Reshaping a nanobody against a bacterial receiver domain

The surface this nanobody covers runs from a short helix and its following loop, across the neighbouring strands, to a second loop and helix. It offers aromatic and aliphatic side chains, several charges, and exposed backbone ready for hydrogen bonding. It belongs to a cyclic-phosphate processing Receiver domain-containing protein from Flavobacteriaceae. All structures and binding effects here are computed rather than measured, and may be mistaken.

The target sequence: MKKLFLDDVRTIDMIYDKSMESEFDIVRTFDEFVAYINKNGLPNYISFDNDLGLGEDGKIAPDGLAAAKWLVYESGLDLKDLEFYVHSANPVAAEQIKGLLTNYIKHLKATE

The starting nanobody: QVQLQESGGGLVQAGGSLRLSCAASGRTLSDYFIGWFRQAPGKEREFVATVDWSTGTKVYADFVKGRFTLSRDNAKNMVYLQMNSLKPEDTAVYYCGAISASSTSLKSSSVDYWGQGTQVTVSS

In silico complex, binder last:
Amino acid sequence: MKKLFLDDVRTIDMIYDKSMESEFDIVRTFDEFVAYINKNGLPNYISFDNDLGLGEDGKIAPDGLAAAKWLVYESGLDLKDLEFYVHSANPVAAEQIKGLLTNYIKHLKATE
Amino acid sequence: QVQLQESGGGLVQAGGSLRLSCAASGRTLSDYFIGWFRQAPGKEREFVATVDWSTGTKVYADFVKGRFTLSRDNAKNMVYLQMNSLKPEDTAVYYCGAISASSTSLKSSSVDYWGQGTQVTVSS
């Protein structure tokens, strides 16, 4: 199963060595992220940006934190074995995404 | 300031196993991803596997998935790479590298601190 890369503009080789480009599928928006996972199941590895730009209405689009929240609160998926990286330059958002996923996964492993 | 020291390299027959060790020292290791990169002769250094020191989350390059296992020992400040089912194409110098957790990249060019490297040679 491919790794998943959530970023509205960047390419894999900006974040990972070029040799890893073929290892990823790319989604550009929150809606694409949800659709991808509903269709293909949970990837083993997700790389999150936070800022996903503006939506079609010109308002701020749902961001990487929204994607992480959807995984935890809405998806119904077992995240126990999910690995992830947050490649956002926004340190507050990066910590929020990392904290949410880490704490939830830790909880899942503790209740096995 | 992070210092990294690799060990465990050597000569092994194809199909064999080796365990590489990286001793990490310095302040704030929890602010780093630490892991392994390798460089075969005439090639660029390439990503193998890293672990977020603070969370334990890991990423592997696909070429080693199922054969190599990354682990850490937080009490001893050690990162390990268990290498099984070794192939001649795994022959390389293996480097331990540290990337800031604030980095937006896990590329070899984003590594802030390198170890000296340890040679792994897999004979056919």

Residues are numbered sequentially along each chain, with no antibody numbering scheme. At the start, the binder's CDR3 lies along target I15, Y16 and D17 and reaches target Y85, H87 and A89. CDR2 meets target Y45, E83, F84 and K98. The framework joins in too, with binder F47 against target D17 and M20, and binder D62 forming a salt bridge with target K3. Each variant is compared with the reference, meaning the best design so far, and every substitution is in the binder.

Note on T57S with V59L: predicted binding goes up. In CDR2, V59 packs only against target Y45, whereas the longer leucine also reaches target K3, Y16 and M20. Serine 57 gives up threonine's packing on target F84 and just brushes it and E83. Binder D52 also loses its salt bridge to target K98, and binder T55 leaves target T102. Better filling of a largely hydrophobic patch by leucine plausibly outweighs these losses, though the two substitutions are not tested separately. This becomes the reference.

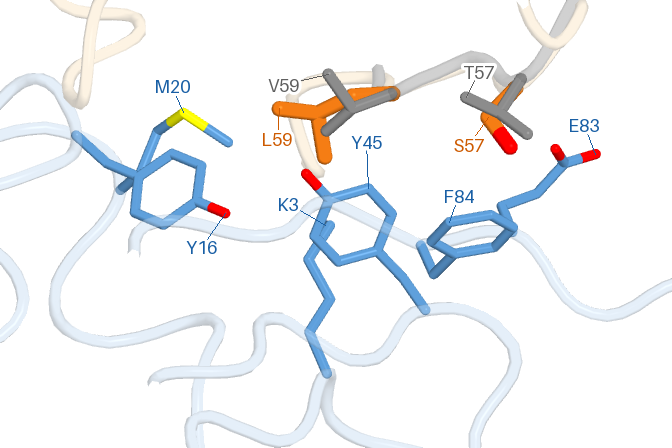
V59L and T57S beside target K3, Y16, M20, Y45, E83 and F84, with old side chains gray, new ones orange and target residues blue. Throughout, dashed lines are the polar contacts of just the one model drawn; the text follows the consensus of the predictions, so the two can differ.

With F33A and T104I, affinity for the target is estimated to be higher than that of the reference. Alanine in CDR1 abandons the contact F33 makes with target Y85. In CDR3, T104 rests on target A89, while isoleucine spreads across target I15, H87 and A89 and adds a backbone hydrogen bond to Y85. Binder T55 and S57 both engage target F84, the serine by bonding to its backbone, while binder S108 loses a hydrogen bond to target D17. The gain could come from either substitution, but the F33 ring is evidently dispensable here. Both are kept.

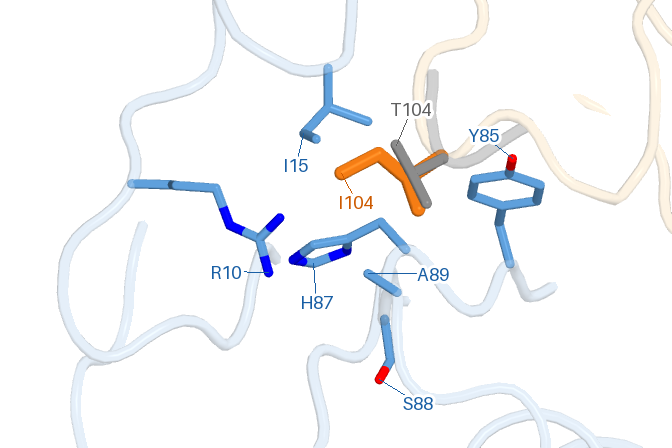
T104I among target R10, I15, Y85, H87, S88 and A89.

On this prediction, L106F and S108A together would make binding weaker. Phenylalanine repeats what leucine does in CDR3, packing on target Y16 and Y85 and pairing backbone to backbone with I15. Alanine 108 loses serine's hold on target D17, and binder F47 loses its backbone bond to that same aspartate. Binder T55 and I104 also shed contacts. The larger ring finds no new partner, and the loosening around target D17 may add to the cost. The reference stands.

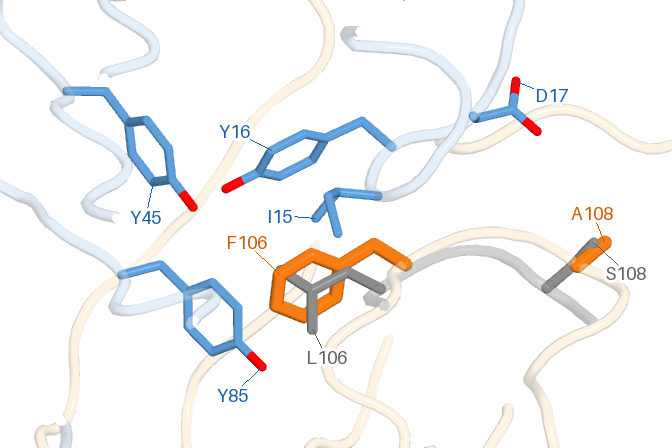
L106F and S108A near target I15, Y16, D17, Y45 and Y85.

When introduced into this binder, S102N and I104P have little predicted effect on binding. Binder S102 has no lasting contact, and asparagine only grazes target S88 and E95. Proline 104 keeps the packing on target H87 but loses I15, A89 and the backbone bond to Y85, while binder A101 picks up a backbone bond to that tyrosine. The loop seems able to redistribute its contacts, so broad packing at 104 may not be essential. Neither substitution is carried forward.

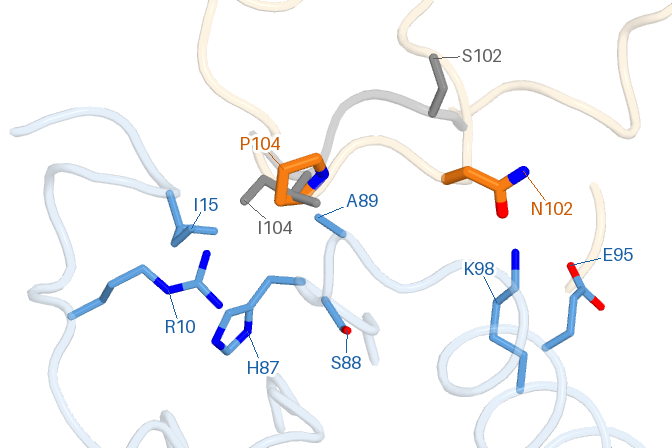
I104P and S102N with target I15, H87, S88, A89 and E95 nearby.

Relative to the reference, S57Y seems to disfavor complex formation in the model. Serine hydrogen bonds to the backbone of target F84, and tyrosine exchanges that bond for packing on target E83 and F84. Since this substitution comes alone, the loss belongs to position 57. A small side chain probably suits this close approach to the target strand better than a bulky ring does. Serine stays.

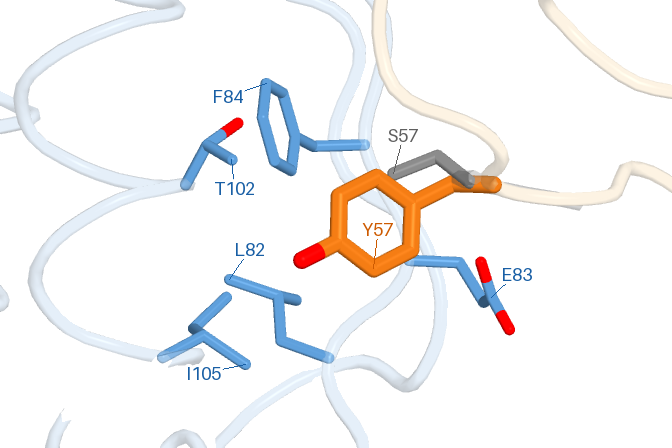
S57Y beside target L82, E83, F84, T102 and I105.

Note on A101S: computed binding goes up. Neither alanine nor serine at this CDR3 position makes a steady contact with the target. Elsewhere, binder I104 loses its backbone bond to target Y85 and binder K107 stops packing on target D17, so the contacts do not explain the gain. The added hydroxyl might influence the shape of the loop, but that is a guess. S101 joins the reference.

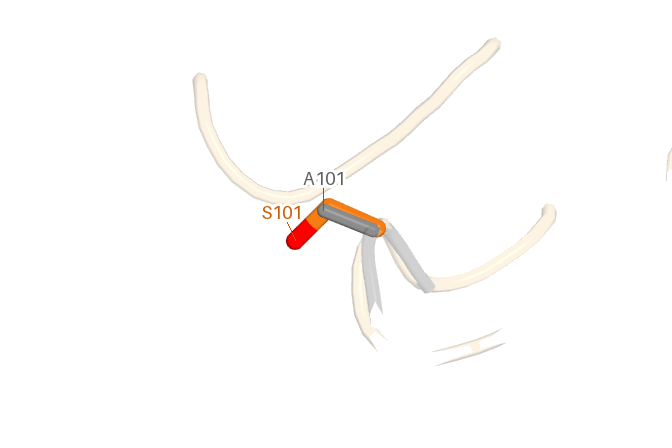
A101S, with no target residue close enough to be drawn.

The S30G variant's affinity is estimated to be close to that of the reference. This CDR1 position stays clear of the target with either residue, and the only addition is some packing of binder S57 on target F84. Removing a side chain that has no partner on the target appears to matter little, and the reference keeps its serine.

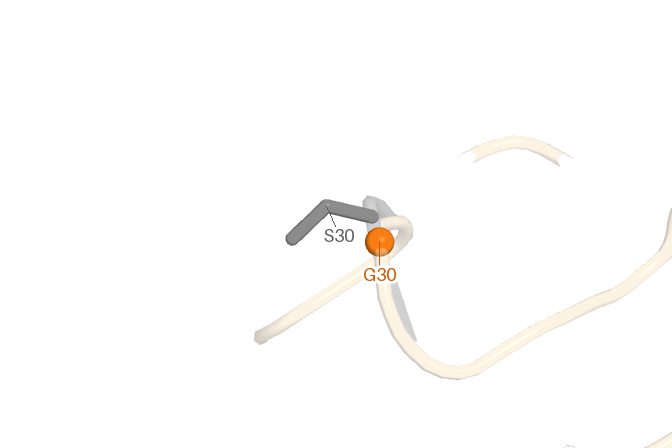
S30G, shown without target residues because none lies near enough.

On this prediction, S57N and L59Y would make binding much weaker. Asparagine retains the hydrogen bond to the backbone of target F84 and packs on that residue too. Tyrosine 59 touches all of leucine's partners plus target F24, and binder A61 now meets target M20. The added contacts do not account for such a drop. Larger side chains may fit awkwardly between CDR2 and the target, or the tyrosine hydroxyl may be poorly accommodated. Both substitutions are dropped.

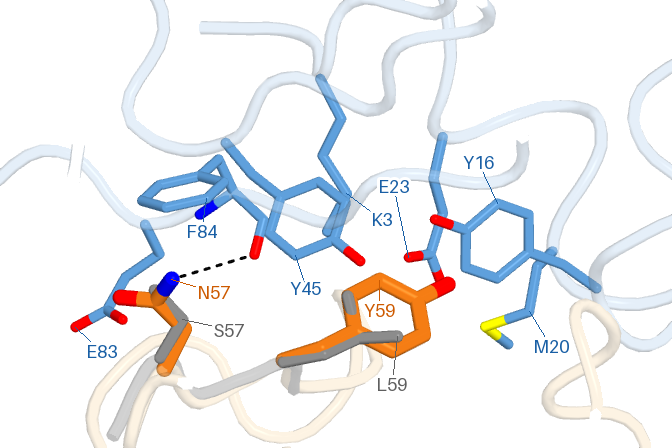
L59Y and S57N against target K3, Y16, M20, Y45, E83 and F84.

When introduced together, S57Y and L106P are predicted to impair binding severely. Tyrosine again trades serine's hydrogen bond for packing, here on target E83, F84 and I105, and binder T55 slips off F84. Proline 106 still touches target I15, Y16 and Y85, but the backbone pairing with I15 is gone. Proline has no amide hydrogen to donate and restricts the chain, which probably compounds the penalty already seen with S57Y. The reference is unchanged.

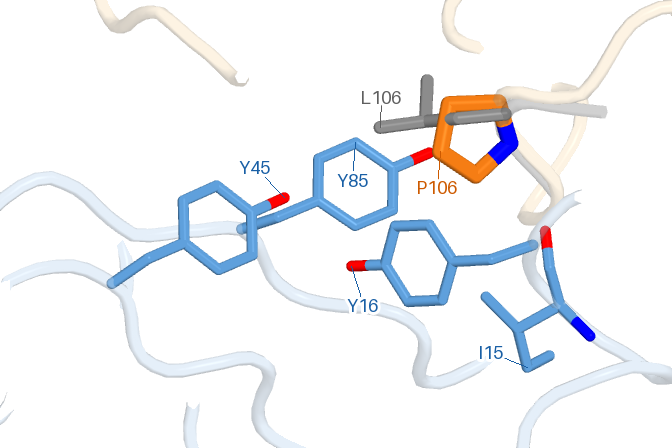
L106P next to target I15, Y16, Y45 and Y85.

Relative to the reference, K58N with S105I appears to disfavor the modelled complex. Position 58 in CDR2 bonds to target E83 through its backbone, and asparagine preserves that. In CDR3, S105 packs on target I15 and hydrogen bonds to its backbone, whereas isoleucine makes only glancing contact with target M14, I15 and Y85. Binder I104 regains its bond to Y85. The looser fit at 105 is the more visible suspect, although removing a lysine near target E83 could also matter. Neither is retained.

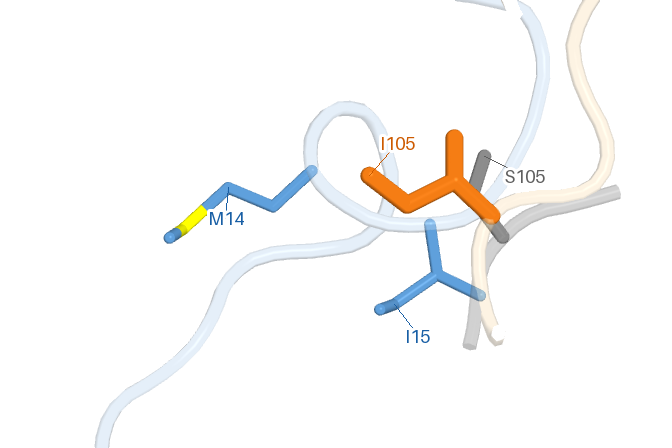
S105I beside target M14 and I15.

Note on L106W: expected binding goes down. Tryptophan keeps the backbone pairing with target I15 and the packing on Y16 and Y85, but its neighbours suffer. Binder S105 stops packing on I15, and binder F47 loses its backbone bond to target D17, as it does in the variant containing L106F. A large ring here may nudge the surrounding binder out of position. Leucine remains.

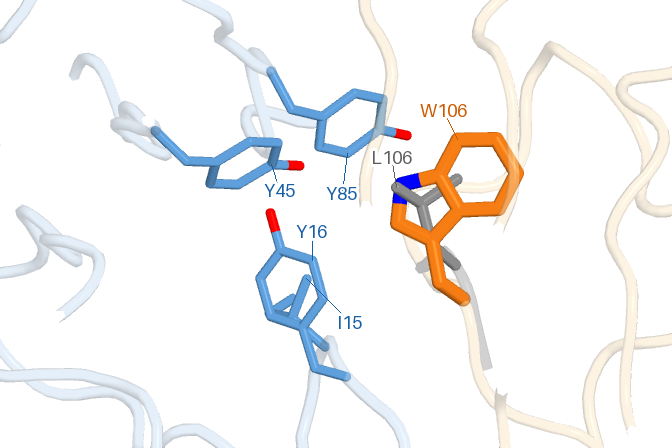
L106W among target I15, Y16, Y45 and Y85.

With I104D and S108R, affinity is estimated to be far lower than that of the reference. Isoleucine 104 packs on target I15, H87 and A89, and serine 108 hydrogen bonds to target D17. The variant cannot be placed on the target with any confidence, so its own contacts are unknown. Burying a charge at 104 could be costly, and arginine may be too long to replace serine despite the acidic partner, but both ideas are speculative. The pair is discarded.

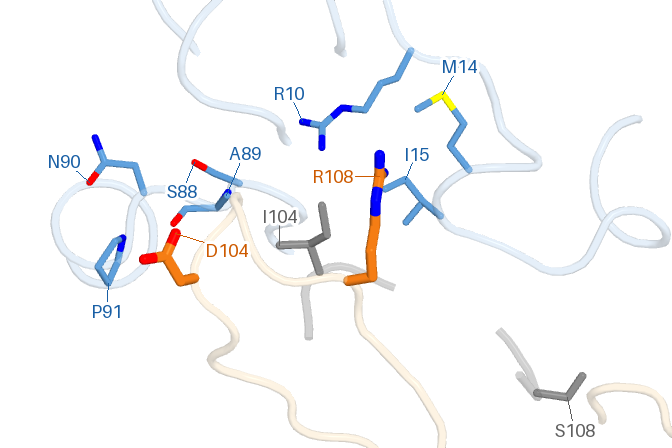
I104D and S108R laid onto the earlier design's pose, near target R10, M14, I15, S88 and A89.

On this prediction, S57E and L59I would weaken binding greatly. Glutamate loses serine's bond to the backbone of target F84 and, while packing on that residue, brings a negative charge close to target E83. Isoleucine 59 keeps the same partners as leucine. Binder T55 loses its packing on target F84 and K98. Repulsion that unsettles CDR2 is a reasonable reading, though isoleucine's different branching may contribute. The reference holds.

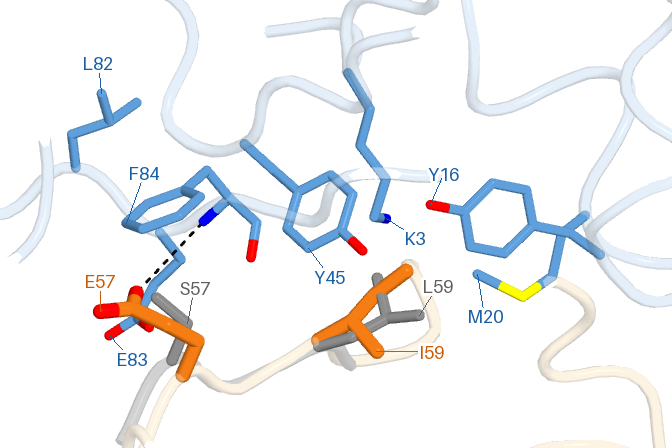
L59I and S57E facing target K3, Y16, M20, Y45, E83 and F84.

When introduced into this binder, L59W and S105M sharply impair predicted binding. Tryptophan reaches no target residue beyond those leucine already covers. Methionine 105 gives up serine's hydrogen bond and packing, and only skims target M14, I15 and Y85. Binder F47 loses its bond to target D17 and binder T55 leaves target F84, although binder I104 and K107 pick up contacts. Extra bulk may be keeping the surfaces from seating properly. Both are set aside.

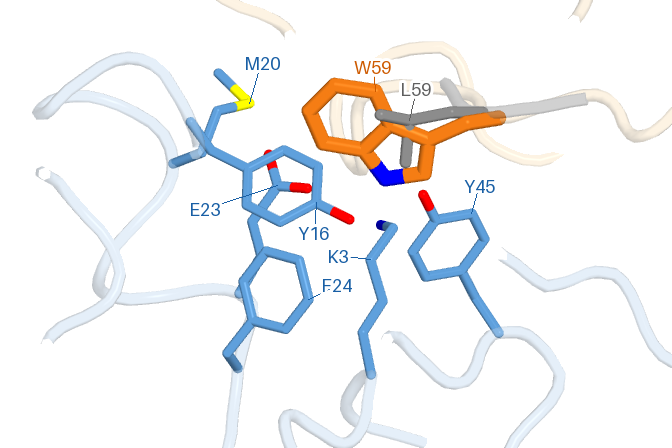
L59W beside target K3, Y16, M20, E23, F24 and Y45.

Relative to the reference, T55I with G56T seems, by computation, to disfavor complex formation. Isoleucine packs on target F84 and K98 just as threonine does, and position 56 remains at the fringe of target E83. Binder S57, I104 and K107 gain contacts, while binder F47 loses its bond to target D17. The contacts give no clear explanation. Glycine may allow a bend in CDR2 that threonine resists, and the reference keeps both original residues.

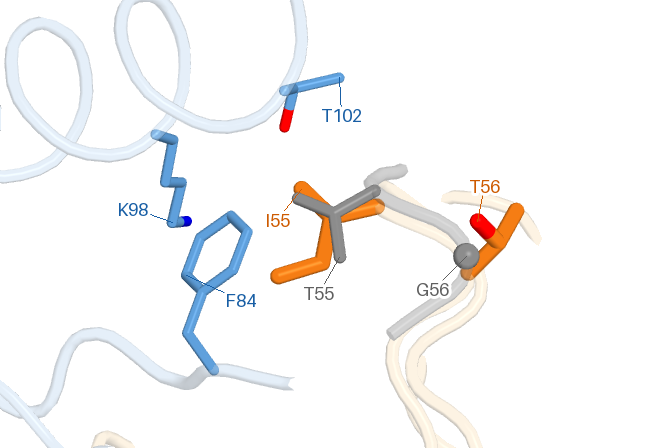
T55I and G56T near target F84, K98 and T102.

Note on L59P with S105V: predicted binding goes down steeply. Proline touches target Y45 and Y85 but withdraws from K3, Y16 and M20. Valine 105, like isoleucine and methionine before it, lacks serine's snug contact with target I15. Binder S103 and S108 lose backbone bonds to target Y85 and D17, respectively. Binder Y60 and A61 gain packing on target K3 and M20, but apparently cannot make up for what the substitutions remove. Neither is adopted.

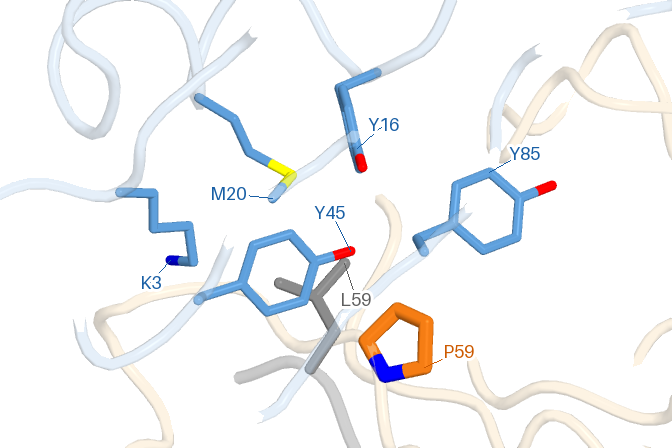
L59P with target K3, Y16, M20, Y45 and Y85.

The D52S variant's affinity is estimated to be lower than that of the reference. By now this CDR2 aspartate only grazes target Y85, and serine has no steady contact at all. Binder I104 and K107 even gain contacts, so the interface offers little explanation. Aspartate may support the loop's shape or provide longer-range attraction to target K98, its salt bridge partner at the start. D52 stays.

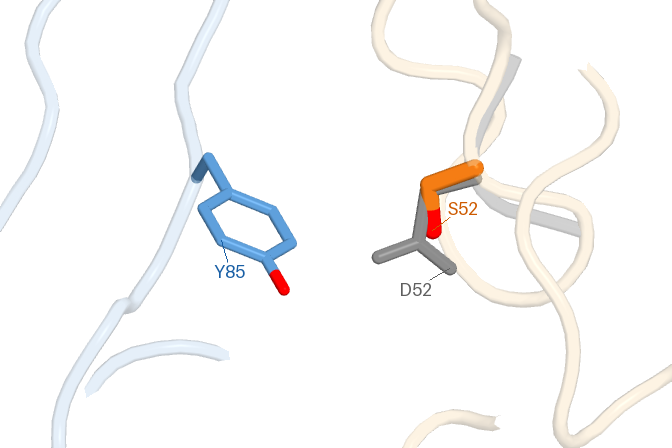
D52S near target Y85.

On this prediction, I104N and S105T would make binding stronger. Asparagine lets go of target I15 and packs along the target loop at H87, S88 and A89. Threonine keeps the packing on I15 and, although serine's hydrogen bond there is no longer seen, makes a backbone bond to target Y85 as binder S103 loses its own. Binder K107 recovers its backbone pairing with I15. Neutral polar side chains may let CDR3 settle more comfortably, but the credit cannot be divided. Both enter the reference.

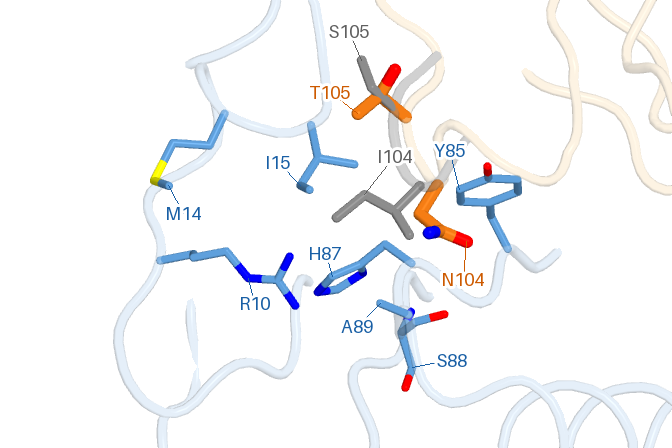
I104N and S105T among target M14, I15, Y85, H87, S88 and A89.

That design is the best overall. It carries F33A, T57S, V59L, A101S, T104N and S105T relative to the start, has a confidently modelled interface, and is predicted to bind far better than the starting nanobody.

Its sequence: QVQLQESGGGLVQAGGSLRLSCAASGRTLSDYAIGWFRQAPGKEREFVATVDWSTGSKLYADFVKGRFTLSRDNAKNMVYLQMNSLKPEDTAVYYCGAISSSSNTLKSSSVDYWGQGTQVTVSS

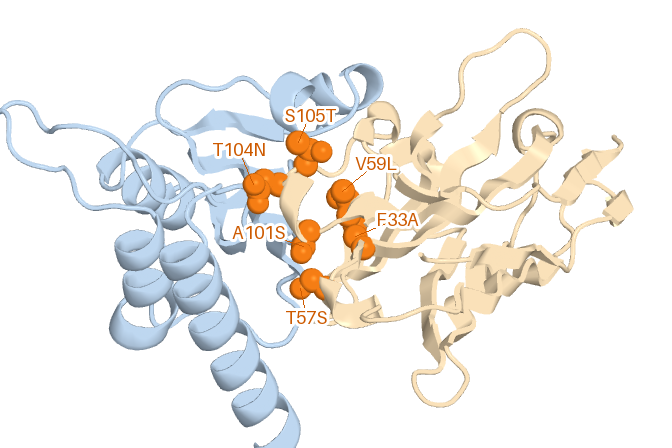
The whole final complex, with the target pale blue, the binder pale orange and side chains that differ from the start as orange spheres.

For this target, the predictions favor a CDR3 that lies closely along target I15 to D17. Binder L106 and K107 pair with the backbone of I15 and pack on Y16, K107 also bonds to the backbone of target D13, and binder S108 hydrogen bonds to D17. Leucine is preferred at 106 over large rings or proline, and a small hydroxyl-bearing residue at 105 over a purely hydrophobic one. Position 104, facing target H87 to A89, accepts several neutral residues. Serine is favored at 101 despite having no steady contact.

On the other side of the interface, the predictions favor leucine at binder 59, covering target K3, Y16, M20 and Y45, and a small neutral residue at 57. Binder T55 packs on target F84 and K98, the backbone of binder K58 holds target E83, and D52 is worth keeping. Framework residues F47, Y60 and D62, never varied here, complete the grip on target D17, M20, K3 and E23. The things to avoid are extra bulk at 57, 59 and 106, proline at 59 or 106, a negative charge beside target E83, and the charged pairing at 104 and 108, bearing in mind that many of these are tested only alongside another substitution.